# Nanobody substitutions against a peptidoglycan binding-like domain

The target was a peptidoglycan binding-like domain-containing protein from Calditerricola satsumensis, and the sequence may represent a single domain of it.

Target: MVIDGPLFGYAGVEYRKLVRGDRGSLVVLVQNRLRAAGYYKGSCHGVFDGATEYAVKRFQRAWGLPVTGLIGWQDYVALGLIE

Starting nanobody: QVQLQESGGGLVQAGGSLRLSCAASGRTDSVLLSGWFRQAPGKEREFVAAISRGGAITNYADSVKGRFTISRDNAKNTVYLQMNSLKPEDTAVYYCAALTVSYGSILYQYWGQGTQVTVSS

Predicted complex (target, then binder):
């Protein structure tokens, strides 16, 4: 496996693909958005666990995004985290 | 609060075209995604197309790719679905939907009332 995907900057924040096993502030942001949308039921603990992955897939399926279980550029846009 | 009003449905022959419109009112600056869903008799509601607020992201169900185009006119707070090469299988009630963010980062999904599209063979 090569690197986890490209980094990109937006509004002073470095964004990257998020996959199961990742952790940090980007995961917290995603968890908060998914919880606000009703797709995630756990705490926003910043660990991309199985519950987070499941929530990502539910969101992706609902809005016609590729159902990958990963957070990429299209998912960040859809969650209103970038433009 | 966001209100959505669909228009443009009707009866059309197979191979024909229709353009659906979804006019949004209320807190339209809160909309993150706009989309179209459809429900045929005896079937579950299914995703058709979506567009992000900035227009940079568009997504389509596989069954409509290449035939349908979603677009938006932000000055009119209106989202369009151009439906070309229509097939009898496209017959359904088409619903406009918007995923919004309210204060406190709460997301709500609003639905229009639906507009009937009937494609005759």
């Amino acid at each position: 496996m090569v690197i986890d995907g490209p980094l990109f900057g937006y509004a002073g924040v470095e964004y990257r693909k998020l996959v199961r096993g990742d952790r940090g502030s980007l995961v917290v942001l995603v968890q908060n958005r998914l919880r606000a949308a009703g797709y995630y039921k756990g705490s926003c603990h910043g660990v991309f666990d199985g519950a987070t992955e499941y929530a990502v897939k539910r969101f992706q399926r609902a809005w016609g995004l590729p159902v990958t279980g990963l957070i990429g550029w299209q998912d960040y846009v859809a969650l209103g985290l970038i433009e | 609060q966001v209100q959505l009003q669909e228009s443009g449905g009707g009866l059309v022959q197979a191979g024909g075209s229709l353009r659906l419109s979804c006019a949004a009112s209320g807190r339209t600056d809160s909309v993150l995604l706009s989309g179209w869903f459809r429900q045929a008799p005896g079937k579950e509601r299914e995703f058709v197309a979506a567009i992000s607020r900035g227009g940079a992201i568009t997504n389509y169900a596989d069954s409509v790719k290449g035939r349908f185009t979603i677009s938006r006119d932000n000055a009119k707070n209106t989202v369009y679905l151009q439906m070309n090469s229509l097939k009898p299988e496209d017959t359904a009630v088409y619903y406009c939907a918007a995923l919004t963010v309210s204060y406190g980062s709460i997301l709500y999904q609003y639905w229009g009332q639906g507009t009937q599209v009937t494609v005759s063979s």

The site comprised helical stretches of the target around R33, W63 and V77, together with neighbouring loops. Numbering runs sequentially along each chain rather than by an antibody scheme. Every structure and every effect on binding here came from computation, not experiment. Each mutant was built on, and compared with, the parent sequence, meaning the best design up to that point.

## CDR3 and CDR2

Q109->I, in CDR3, scored level with the starting nanobody, which remained the parent sequence. The start had no reliable docking arrangement, so it offered no contacts for comparison. In the mutant, I109 rested against target W63, but this nonpolar contact brought no net gain.

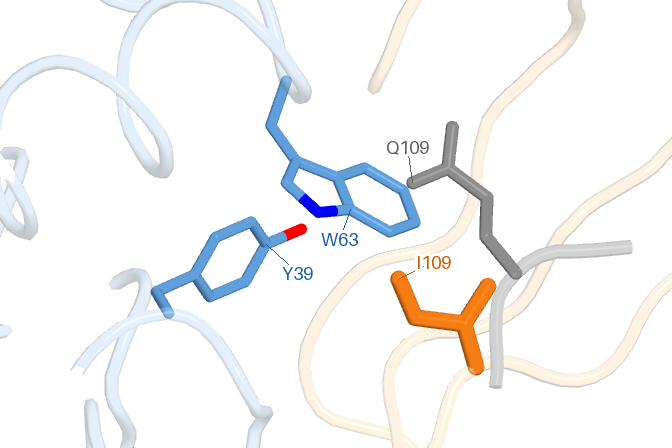
Q109->I near target Y39 and W63, with the old side chain in gray, the new one in orange and target residues in blue. Only one of the repeated predictions is pictured each time, with dashes for its possible hydrogen bonds; the text counts only contacts that most of the models share.

L99->I, also in CDR3, scored below the parent sequence and was dropped. Isoleucine moves the side-chain branch closer to the backbone, but neither design was placed with confidence, so contacts could not explain the decline.

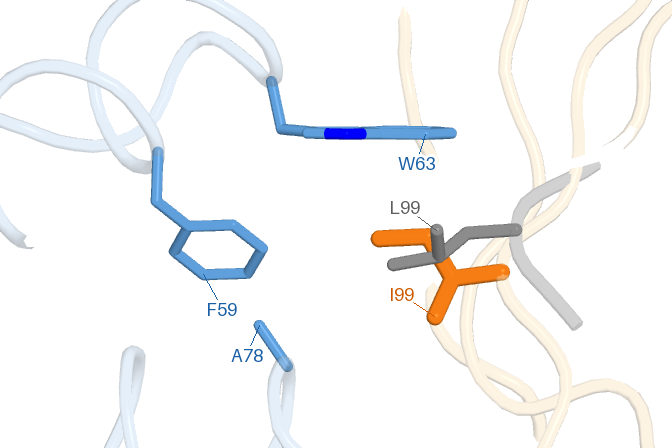
L99->I with target F59, W63 and A78.

Predicted affinity decreased with S52->R/L99->I, which added a long, positive side chain in CDR2. Placement was again uncertain. Since L99->I had already lost ground alone, the arginine could not be singled out, and the pair was discarded.

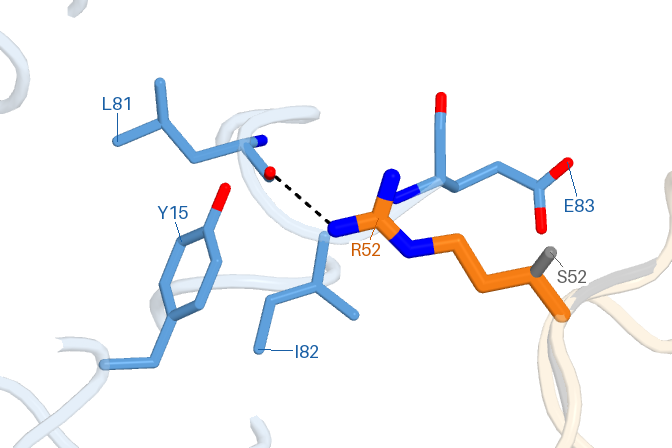
S52->R near target Y15, L81, I82 and E83, with the old binder laid onto the new pose.

## CDR1 and CDR3 around target W63

L33->F, in CDR1, scored above the start and became the parent sequence. The nanobody now had a defined position, with F33 against target W63, V77 and A78. A broad aromatic ring probably covered this hydrophobic patch better than leucine could.

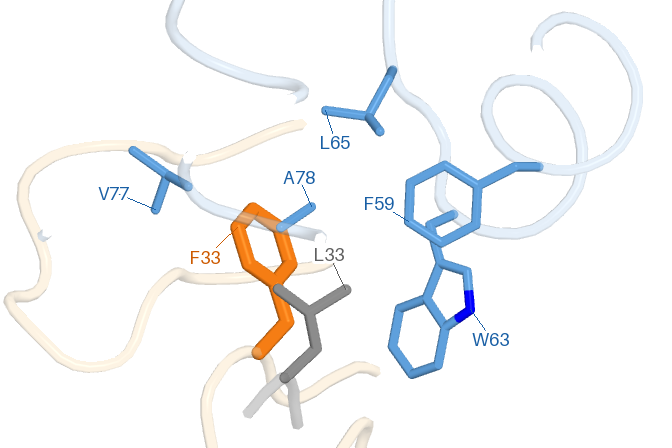
L33->F among target F59, W63, L65, V77 and A78.

With Q109->E, predicted affinity increased, and the substitution was carried forward. Both glutamine and glutamate touched and hydrogen-bonded to target Y39 and W63. A carboxylate may accept bonds from the tyrosine hydroxyl and indole NH more strongly than an amide does.

The interface also shifted elsewhere. Binder F33 reached target L65, binder A97 met target W63, and binder N59 bonded to target Q74. Binder F37 and I106 drew away from target A62 and A36, respectively.

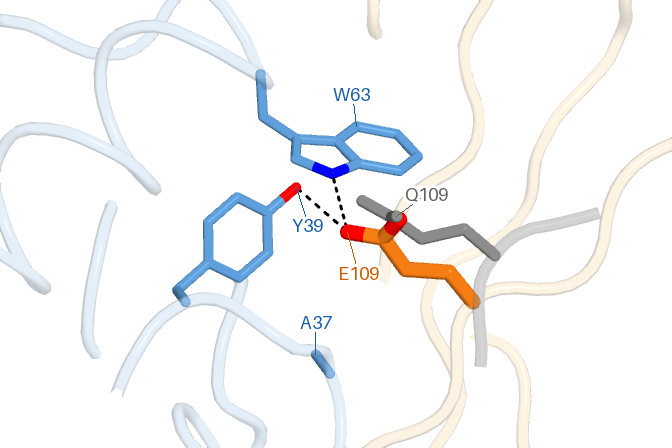
Q109->E beside target A37, Y39 and W63.

## CDR3 along target R33 to Y39

I106->F/L107->N scored far below the parent sequence and was rejected. Binder I106 had only grazed target A36, while L107 had lain against target R33 and A37. The mutant could not be docked reliably. The bulkier ring, the loss of leucine's nonpolar surface, or both could have been responsible.

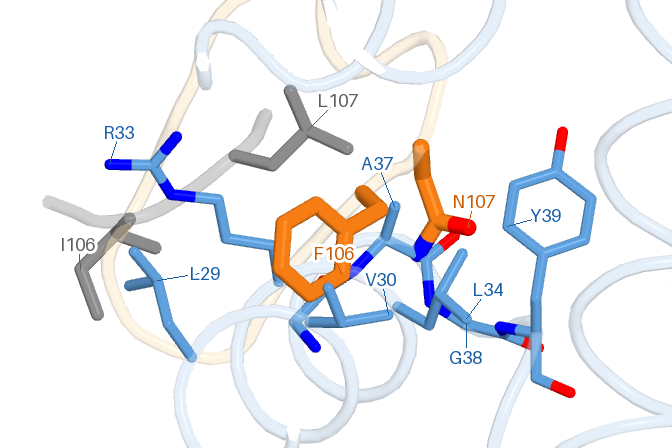
I106->F/L107->N laid onto the earlier pose, near target R33, A36, A37 and Y39.

L107->D alone sharply decreased predicted affinity and was not kept. Although aspartate might seem a natural partner for target R33, no dependable complex emerged. Together with the asparagine mutant, this suggested that position 107 needed hydrophobic bulk against target A37 and the arginine's carbon chain.

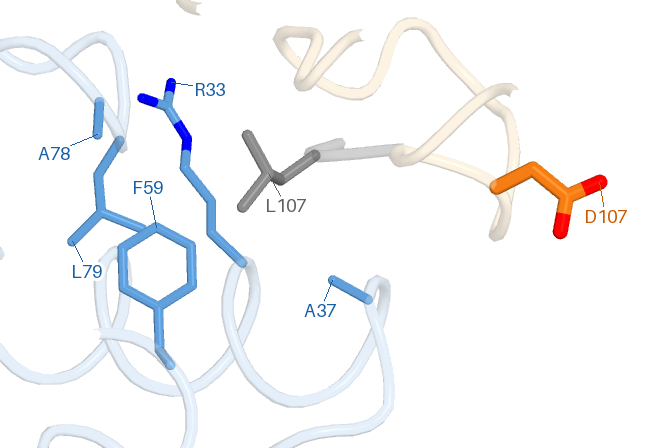
L107->D laid onto the earlier pose, near target R33, A37 and L79.

V101->T also scored far below the parent sequence, which was retained. Valine had contacted target R33, whereas the mutant's placement was unresolved. Threonine has nearly the same shape but trades a methyl for a hydroxyl, so added polarity was the likely cost.

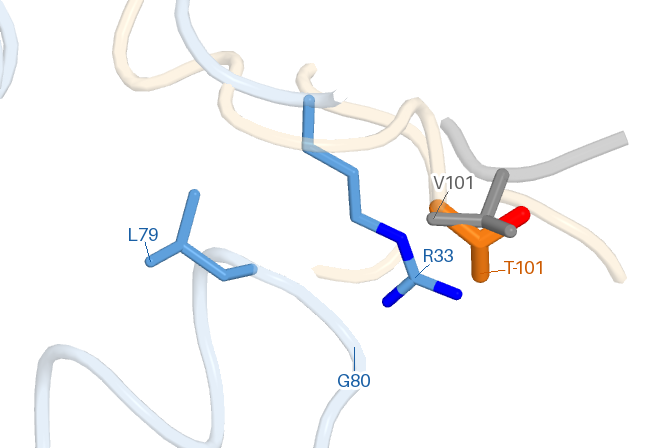
V101->T laid onto the earlier pose, near target R33, L79 and G80.

A large decrease in predicted affinity followed E109->S, and glutamate stayed. The mutant had no well-defined binding mode. Serine was probably too short to reproduce glutamate's hydrogen bonds and contacts with target Y39 and W63.

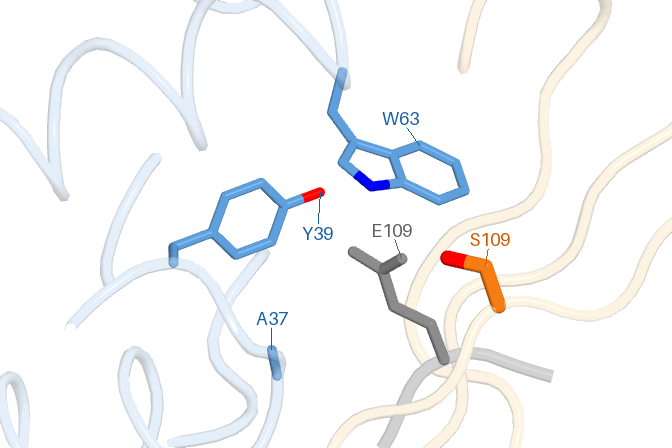
E109->S with target A37, Y39 and W63.

## CDR2 beside target W73 to V77

S52->M scored far below the parent sequence and was set aside. Serine had merely brushed target V77, yet with methionine the docking became uncertain. That faint contact did not explain the loss, though the longer side chain may have crowded the interface.

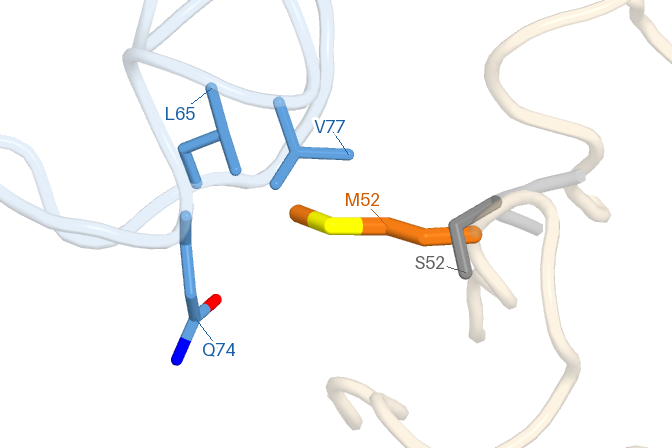
S52->M near target L65, Q74 and V77.

Predicted affinity decreased steeply with I57->K, so isoleucine was retained. It had nestled against target W73, Q74 and V77, while the lysine mutant found no convincing position. A flexible, charged side chain was presumably a poor replacement on this largely nonpolar surface.

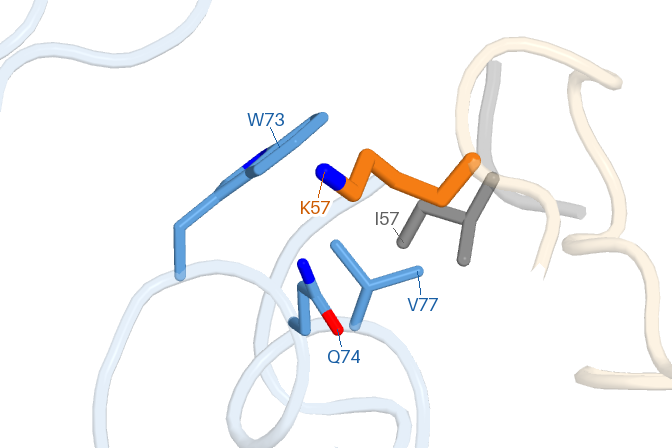
I57->K beside target W73, Q74 and V77.

## CDR loops from target R33 to G80

V101->I scored above the parent sequence and replaced it. Both residues contacted target R33, so no new partner accounted for the gain. Isoleucine's extra carbon may have filled the space more closely, consistent with the preference for a nonpolar residue suggested by threonine.

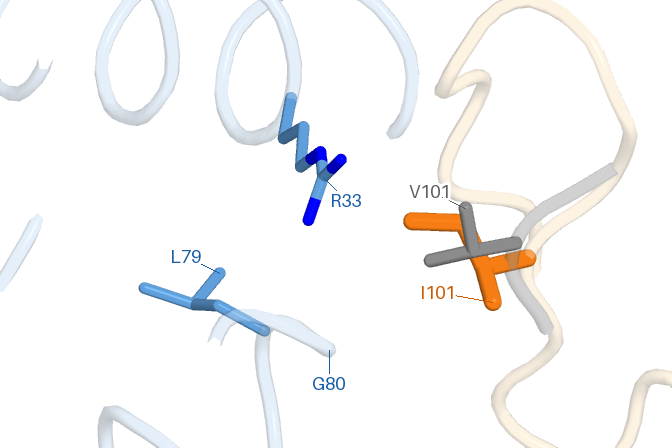
V101->I near target R33, L79 and G80.

L32->P/S105->G increased predicted affinity, and both substitutions were adopted. In CDR1, leucine had touched target G80, and proline touched A78 as well. In CDR3, S105 had hydrogen-bonded to target R33, and glycine did so through its backbone, needing no side chain.

Binder F33, N59 and L107 lost contacts with target V77, G64 and L79, respectively. Altered loop conformations may have outweighed these losses, but neither substitution was tested alone.

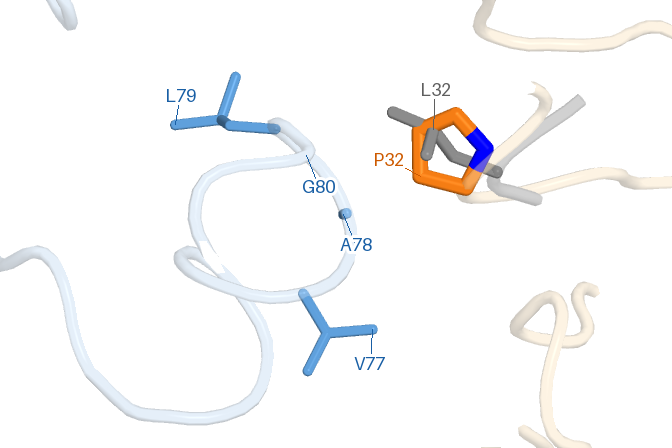
L32->P alongside target V77, A78, L79 and G80.

F33->K/S52->K/L99->R scored far below the parent sequence and was discarded. Binder F33 had covered target W63, L65 and A78, L99 had met target F59 and W63, and S52 had skimmed target V77. The mutant gave no trustworthy complex. Placing positive charges at a hydrophobic surface was a plausible cause, though the individual effects were inseparable.

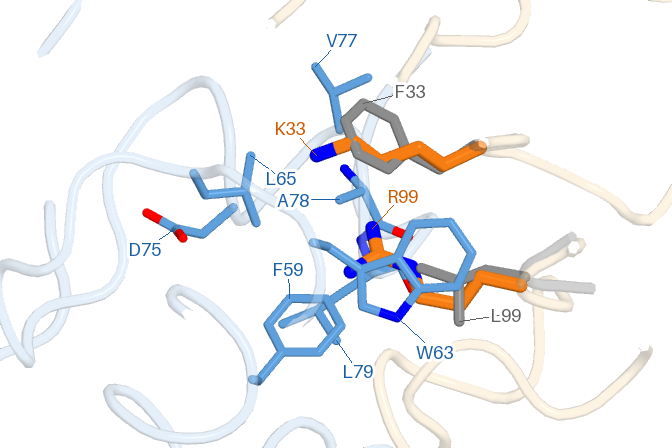
L99->R and F33->K laid onto the earlier pose, near target F59, W63, L65 and A78.

Predicted affinity increased with P32->S/F33->Y/I106->L, which became the parent sequence. Serine replaced proline's contacts with a hydrogen bond to the backbone of target A78. Tyrosine kept phenylalanine's partners and added a bond to the backbone of target W63. L106 sat more fully against target A36 than isoleucine had.

Binder L107 regained target L79 and formed a backbone-to-backbone bond with target A37. Binder N59 touched target G64 but lost its hydrogen bond to that backbone. The new bonds and closer fit probably helped, although no single substitution could be credited.

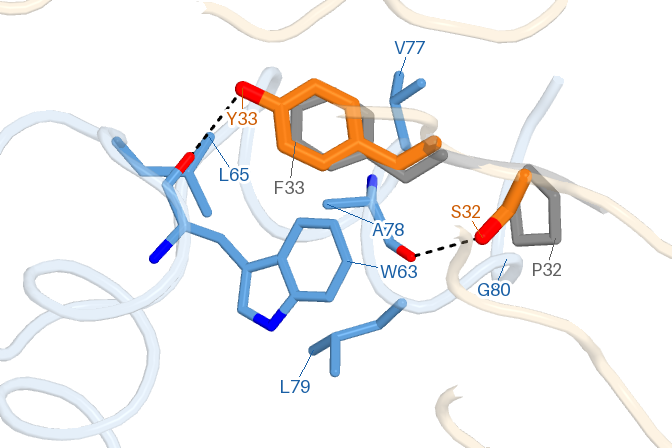
F33->Y and P32->S near target W63, L65, A78 and G80.

S52->Q/I57->S scored below the parent sequence and was not adopted. Glutamine reached target V77 and E83, but S57 kept only a faint contact with V77, giving up isoleucine's contacts with target W73 and Q74.

Binder N59 gained bonds to the backbones of target W63 and G64. However, binder S32 and Y33 lost their bonds to the target backbone, and Y33 left target L65. Reduced hydrophobic cover and the disturbance of CDR1 may both have contributed.

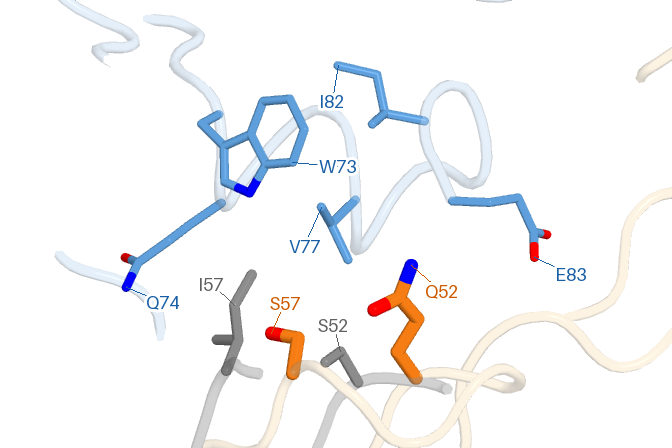
I57->S and S52->Q near target W73, Q74, V77 and E83.

## What the target wants from a binder

The best design carried L32->S/L33->Y/V101->I/S105->G/I106->L/Q109->E. It scored far above the start, with a confidently predicted interface.

Final nanobody: QVQLQESGGGLVQAGGSLRLSCAASGRTDSVSYSGWFRQAPGKEREFVAAISRGGAITNYADSVKGRFTISRDNAKNTVYLQMNSLKPEDTAVYYCAALTISYGGLLYEYWGQGTQVTVSS

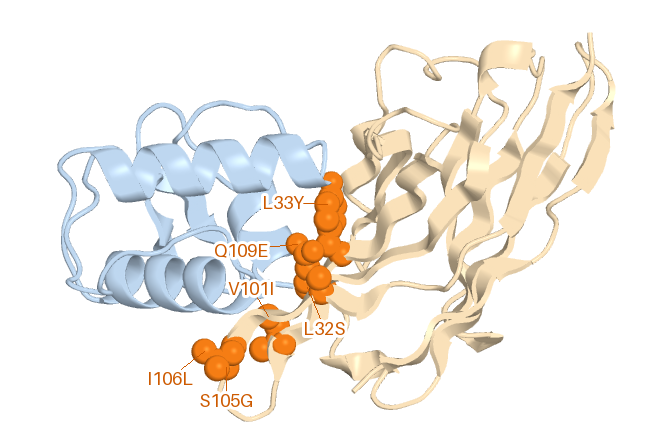
The whole final complex, with the target pale blue, the binder pale orange and side chains that differ from the start as orange spheres.

The predictions favored surrounding target W63 with an aromatic residue at binder position 33, leucine at 99 and glutamate at 109, which also bonded to target Y39. Binder framework residues F37 and F47 added to that enclosure. On either side, they favored aliphatic side chains: binder I57 against target W73, Q74 and V77, and binder I101 and L107 against target R33. Binder S32, Y33, G105 and L106 belonged to the best design, but were supported only in combinations.

The predictions argued against polar or charged replacements at binder positions 57, 101 and 107, and against shortening 109 to serine. Every mutant that enlarged binder S52 scored lower, as did the one that put positive charges at 33, 52 and 99 together.